The target was a nucleotide-binding universal stress protein of the UspA family, from Xanthomonadales.

Target sequence: MRILVAIDGSHYGDAALAHALELNARLNQPADITLIHVALSAPPRAASAVGGEILHSYYQQEHDAALAKARETLKAAQLGVTEITSVGAPGRQIAEHANAGAFDLVVMGSHGHGALTGLLLGSTVSAVLSLTKVPLLIVR

Starting binder sequence: KKKAKAKLVKDKNGEEYVMVTFEDDDDDDDDSAAAAAAFATSPSSSGSSDAALLVASVLSFFEKYPDLLPALLSSDTYSIILPYRSVQ

Here is the predicted structure of the unmutated complex.
Amino acid sequence: MRILVAIDGSHYGDAALAHALELNARLNQPADITLIHVALSAPPRAASAVGGEILHSYYQQEHDAALAKARETLKAAQLGVTEITSVGAPGRQIAEHANAGAFDLVVMGSHGHGALTGLLLGSTVSAVLSLTKVPLLIVR
Amino acid sequence: KKKAKAKLVKDKNGEEYVMVTFEDDDDDDDDSAAAAAAFATSPSSSGSSDAALLVASVLSFFEKYPDLLPALLSSDTYSIILPYRSVQ
Repeated sequence: MRILVAIDGSHYGDAALAHALELNARLNQPADITLIHVALSAPPRAASAVGGEILHSYYQQEHDAALAKARETLKAAQLGVTEITSVGAPGRQIAEHANAGAFDLVVMGSHGHGALTGLLLGSTVSAVLSLTKVPLLIVR
Repeated sequence: KKKAKAKLVKDKNGEEYVMVTFEDDDDDDDDSAAAAAAFATSPSSSGSSDAALLVASVLSFFEKYPDLLPALLSSDTYSIILPYRSVQ
């Protein structure tokens, strides 16, 4: 089983990883866990103004900041996992990687909407659901 | 102990999904497989194709990964959203 865990730099995403690791520890055959973080695209005018080297450094800093807690969690658990970093719209990028990598499950955190009633899904979760048929595990 | 509950939900595009939640239950040892309770529906009176598809979707997913459901039942609150096909 291949699991894609979405990390957004919030404590919701970091908690989702912690729960995914607990889930994985209970499986008879451990799943392959991959992290994904999507940095939002810089506006085109700003991107043109700073040039490619600064823009690349900006995205790398965004990825490092967002993944910092997840990397600490994995280090404490003595686990190494694959990381995917990309730039774009988070829901689209998550869904495209879930499809392309043949993932069996996507794990995402909830941003505190209380109950998941089908009408109060976050914008990223809604976008993922519209673009992939891979089952989605929401962790509160 | 937690048990699995499944329901049909729609997104804002009208796409239908199965949402599986895991809720606490104080039942004792007779019904230890909480997911089985979601499947205790009778297929013999299956006038509703939506109910049959809901059950089939949940069973198909957990049969593919038979150790996943016990693992989900042993931890904090999760929700799984599965594809549900109401049109064939």

All structures and binding effects described here were computed, and none was measured.

## Trial 1: L72Q

L72Q was expected to hurt binding. In the parent, the best design so far, Leu72 of the binder's third helix packed against target Leu23 and Leu137. With glutamine, no reliable pose emerged, probably because a polar amide suited this hydrophobic patch poorly. The mutation was dropped.

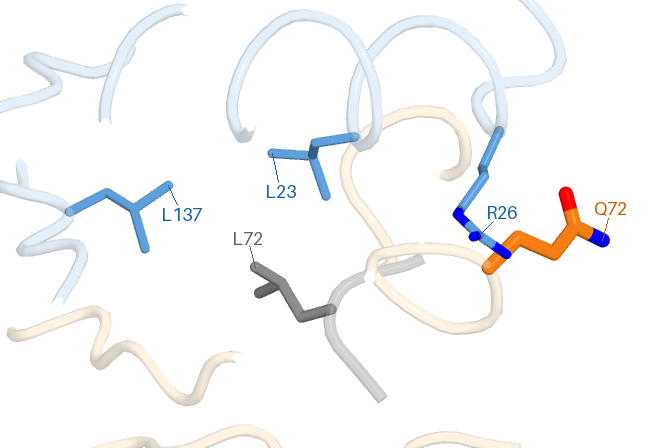
L72Q laid onto the parent's pose near target Leu23, Arg26 and Leu137, with the old side chain gray, the new one orange and target residues blue. Here and below, any dashes link polar atoms that lie close in one sampled model; only those that persist from model to model count as bonds in the text.

## Trial 2: L68T+Y78F

L68T+Y78F was inferior by the score and was discarded. Binder Leu68, in the third helix, had touched target Leu23. Tyr78, in the binder's third strand, had rested on target His19, Leu137 and Val139 and hydrogen-bonded to the His19 backbone. The variant could not be placed confidently, and either the smaller, polar threonine or the missing tyrosine hydroxyl could have been responsible.

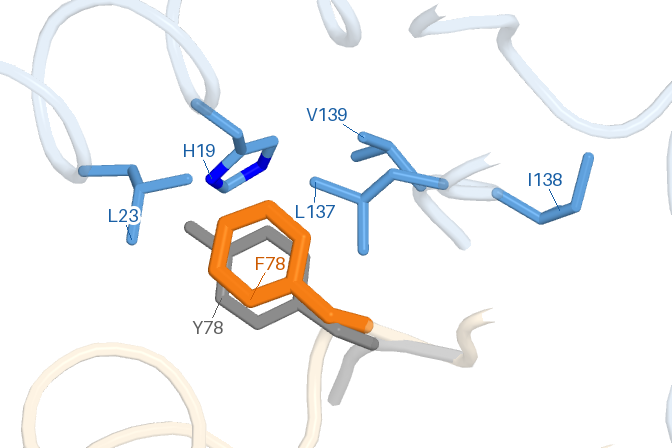
Y78F with target His19, Leu23, Leu137 and Val139.

## Trial 3: M19E+Y78I

M19E+Y78I was expected to hurt, so the parent stayed. Binder Met19, in the second strand, had packed on target Leu116, an unpromising neighbor for a charged glutamate. Isoleucine removed the ring and hydroxyl at binder position 78. With no dependable pose, neither mutation could be singled out.

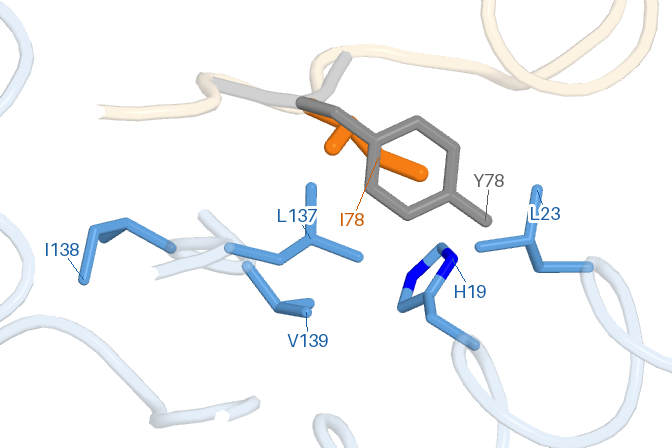
Y78I with target His19, Leu137 and Val139.

## Trial 4: S79A

S79A made no real difference to the score and was not kept. Position 79, in the binder's third strand, formed a backbone-to-backbone hydrogen bond with target Ile138 as either serine or alanine, suggesting that the hydroxyl was dispensable. Nearby, binder Thr77 gained a hydrogen bond to target His19 while Tyr78 lost its own.

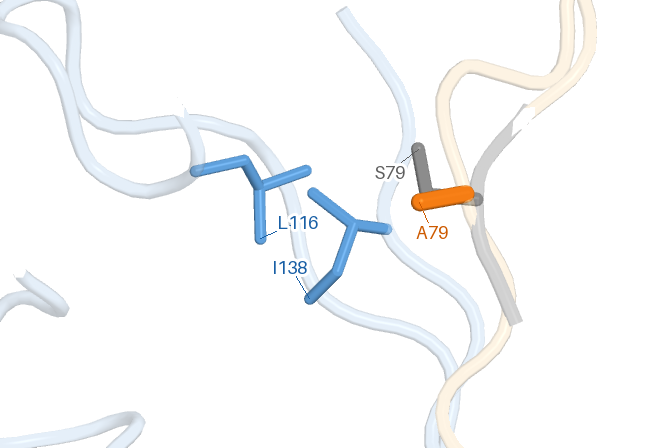
S79A beside target Leu116 and Ile138.

## Trial 5: K7M+S79E

K7M+S79E left predicted binding about level, and the parent was retained. Binder Lys7, in the first strand, had only grazed target Thr117, and methionine found no stable partner. Binder Glu79 kept the backbone bond, touched target Leu116 and formed a salt bridge with Arg140. The cost of stripping water from the charges may have offset that bridge.

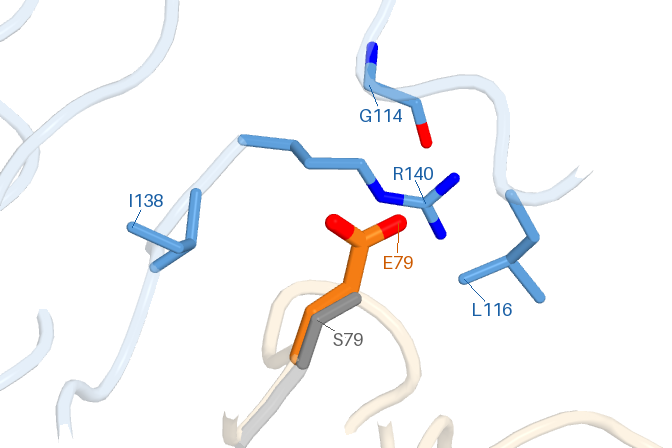
S79E with target Leu116, Ile138 and Arg140.

## Trial 6: L82F

L82F was superior by the score and became the parent. Both leucine and phenylalanine, in the binder's third strand, packed on target Pro135. With the ring present, binder Ile80 also reached target Leu105 and Pro135, and binder Pro83 reached Val134. Aromatic rings stack well on proline, which may have seated the strand more snugly.

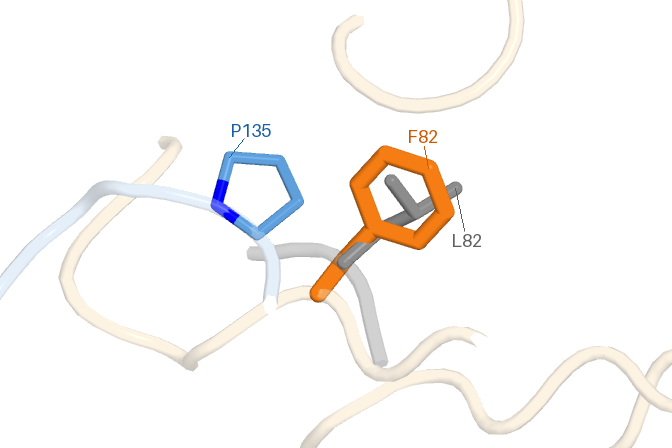
L82F against target Pro135.

## Trial 7: D11T+L72A

D11T+L72A was expected to hurt and was set aside. Binder position 11 had no lasting target contact with either residue. Binder Ala72 lost target Leu137 and only brushed Leu23, while Ile80 lost Leu105 and Pro135. Together with trial 1, this suggested that position 72 needed both bulk and hydrophobicity, although D11T was not tested alone.

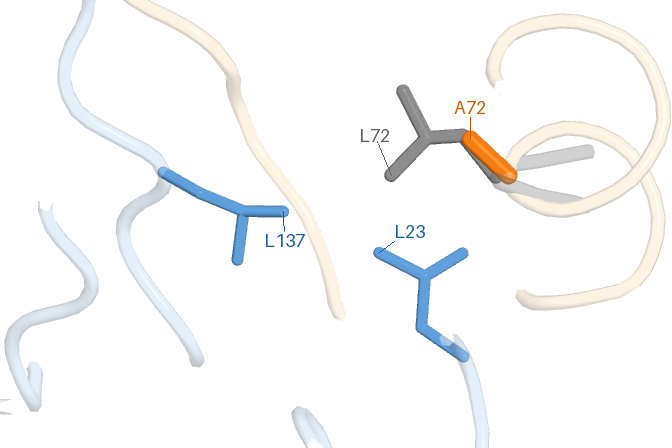
L72A facing target Leu23 and Leu137.

## Trial 8: L68I+I80T

By the score, L68I+I80T was inferior, and it was not adopted. Binder Ile68 kept target Leu23 and added Met1. In the third strand, Thr80 gave up isoleucine's packing on target Leu105 and Pro135, instead hydrogen-bonding to Arg140 and the Ile138 backbone. The pose shifted and the strand changed partners, perhaps because it had lost a hydrophobic anchor.

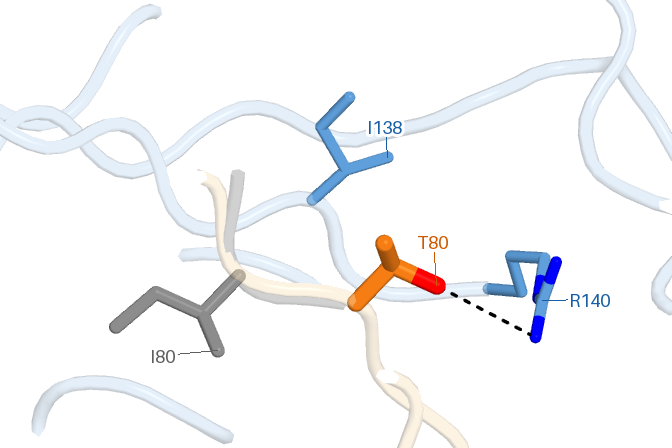
I80T near target Ile138 and Arg140, with the old binder laid onto the new pose.

## Trial 9: I80K

I80K was expected to hurt binding severely and was rejected. Lysine put a charge where binder Ile80 had met target Leu105 and Pro135, and no credible pose remained. Burying that charge was probably costly. This single mutation supported the idea that position 80 needed a nonpolar side chain.

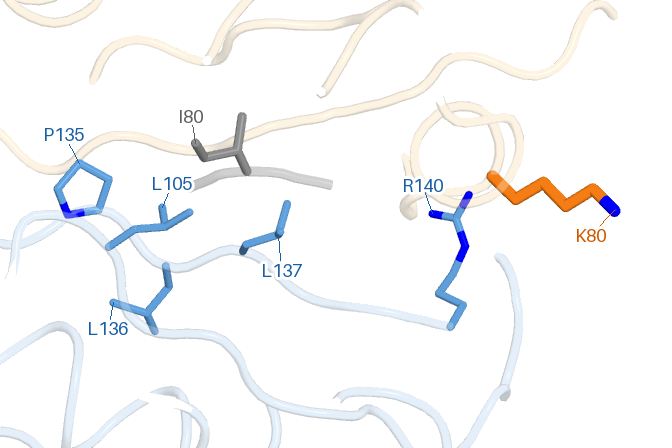
I80K laid onto the parent's pose near target Leu105, Pro135 and Leu137.

## Trial 10: K10S+F82Y

K10S+F82Y proved inferior by the score, leaving the parent in place. Binder Lys10 had made only glancing contact with target Leu119, and serine had no steady contact. Binder Tyr82 still lay on target Pro135, but Ile80 lost Leu105 and Pro135. The added hydroxyl may have unsettled the strand, though K10S could also have contributed.

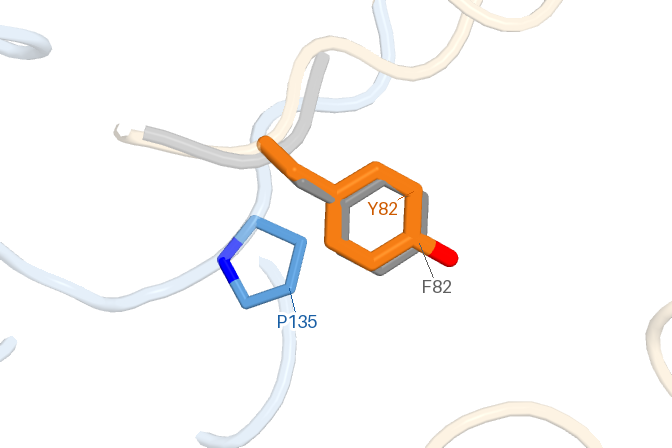
F82Y against target Pro135.

## Trial 11: D67T+I81V

D67T+I81V was expected neither to help nor to hurt appreciably, and was not carried forward. In the binder's third helix, Thr67 kept aspartate's contacts with target Leu27 and Asn28 and added a hydrogen bond to Asn28. The shorter binder Val81 retained target Leu129 and the backbone bond to Leu136 but lost Leu121 and Ile138. Gains and losses may have canceled.

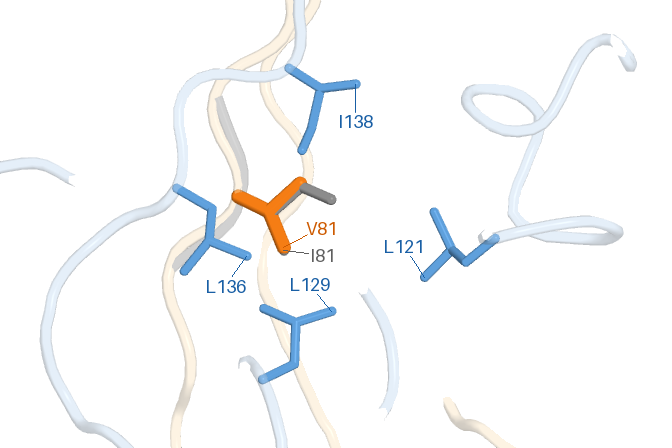
I81V with target Leu121, Leu129, Leu136 and Ile138.

## Trial 12: T77N+Y78V

T77N+Y78V was expected to help, and both mutations entered the parent. In the loop before the binder's third strand, Asn77 kept threonine's backbone bond to target Arg140 but no longer touched His19. Binder Val78 still packed on target His19, Leu137 and Val139, without tyrosine's hydrogen bond. That bond was therefore not essential here. Valine's preference for strands may have contributed, but the similarly branched isoleucine had fared poorly alongside M19E, and neither new mutation was tested alone.

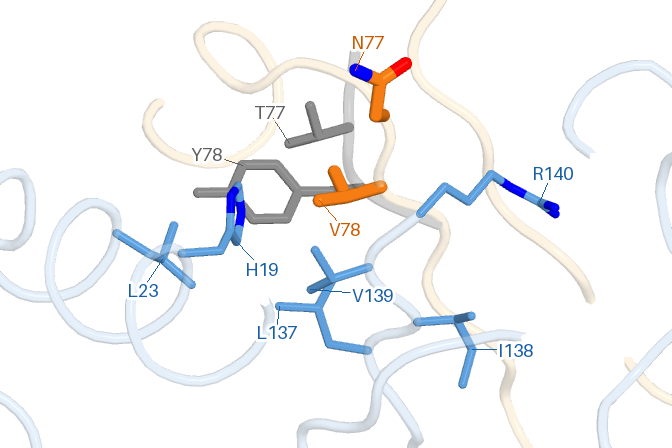
Y78V and T77N with target His19, Leu137, Val139 and Arg140.

## Trial 13: A6P+S79L

A6P+S79L came out superior by the score and became the parent. Binder position 6, in the first strand, had no persistent target contact before or after. Binder Leu79 preserved the backbone bond to target Ile138 and also packed against that residue, while Ile81 lost it. Leucine may have supplied hydrophobic cover that alanine and glutamate had not, though an indirect effect of the proline remained possible.

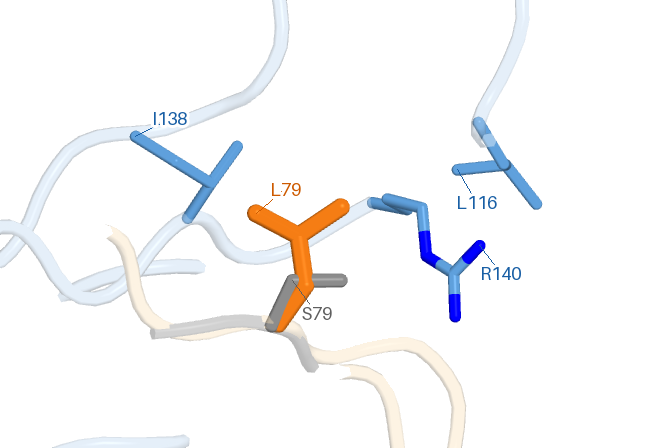
S79L beside target Leu116, Ile138 and Arg140.

## Trial 14: F61R+S74D

F61R+S74D was far inferior by the score and was abandoned. Phe61, in the binder's second helix, had packed on target Pro135, whereas arginine hydrogen-bonded to the Lys133 backbone instead. Binder Ile80 also lost Pro135, and Arg85 lost its packing on target Thr132 and Lys133. In the third helix, Asp74 pressed against target Arg26, which serine had scarcely reached. Uncovering the proline seemed the likelier cause, though the mutations were not separated.

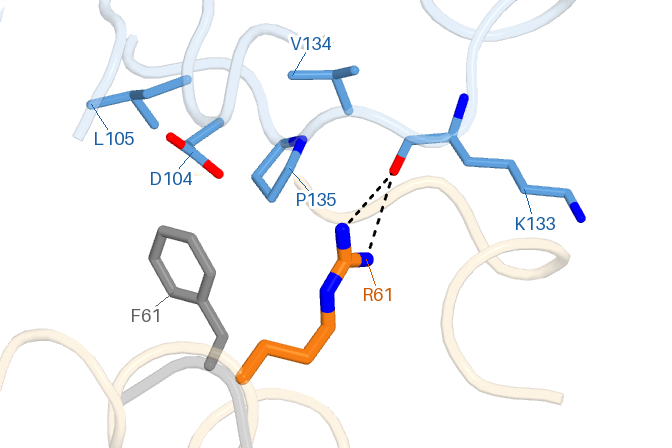
F61R near target Lys133, Val134 and Pro135.

## Trial 15: S74K

With S74K, the score hardly moved, and serine stayed. Both side chains only skimmed target Arg26. Even a like charge carried no clear penalty, suggesting that binder position 74 lay at a tolerant edge of the interface.

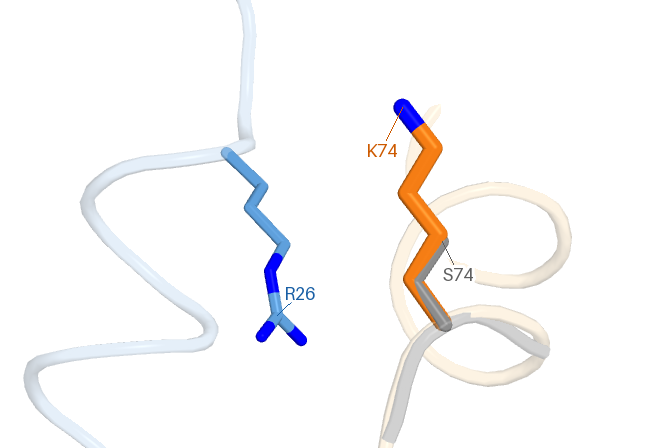
S74K beside target Arg26.

## Trial 16: Y17M+D67Q

Y17M+D67Q was expected to help and was kept. In the binder's second strand, Met17 packed on target Leu129 as tyrosine had. Binder Gln67 retained target Leu27 but lost aspartate's hydrogen bonds to Asn28. Elsewhere, binder Lys12 reached target Ser130 and Ile81 regained Ile138. Flexible methionine may have allowed a closer fit, but the contacts did not clearly explain the gain or divide the credit.

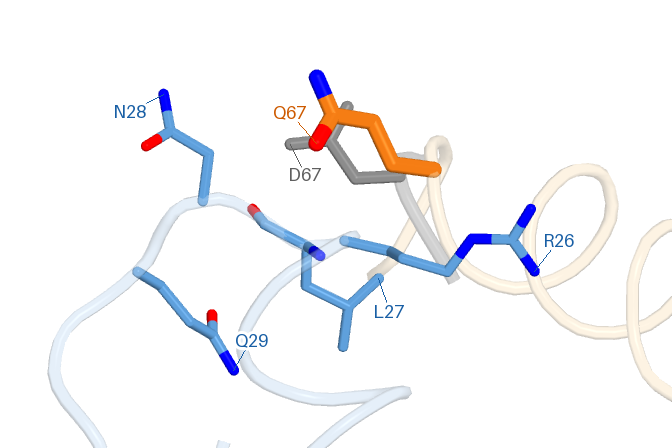
D67Q with target Arg26, Leu27 and Asn28.

## The final design

The best design carried A6P+Y17M+D67Q+T77N+Y78V+S79L+F82F's parent change, L82F, as its differences from the start. It was far superior to the starting design by the score, and its interface was predicted with confidence.

Final binder sequence: KKKAKPKLVKDKNGEEMVMVTFEDDDDDDDDSAAAAAAFATSPSSSGSSDAALLVASVLSFFEKYPQLLPALLSSDNVLIIFPYRSVQ

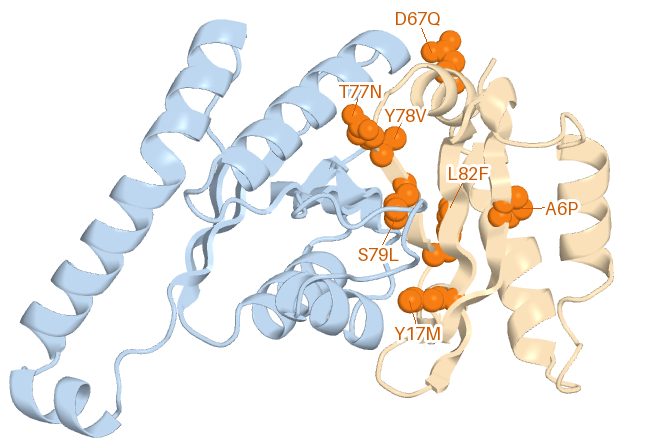
The final complex, with the target pale blue, the binder pale orange and side chains that differ from the start as orange spheres.

The predictions favored a binder strand paired with the target's last strand, with backbone bonds from binder positions 77, 79 and 81 to target Arg140, Ile138 and Leu136. Its preferred side chains were hydrophobic: valine at 78 for target His19, Leu137 and Val139, leucine at 79 for Ile138, isoleucine at 80 for Pro135 and Leu137, and isoleucine at 81 for Leu129 and Ile138.

Beside that strand, they favored phenylalanines at binder positions 61 and 82 on target Pro135, and leucines at 68 and 72 over target Leu23, Leu27 and Leu137. Binder Met17 and Gln67 were favored as a pair, while position 74 accepted serine or lysine.

The clearest things to avoid were a charge at binder position 80 and a polar residue at 72. Paired mutations also cautioned against alanine at 72, threonine at 80, arginine at 61 and tyrosine at 82. Overall, the predictions favored preserving hydrophobic packing over trading it for new polar contacts.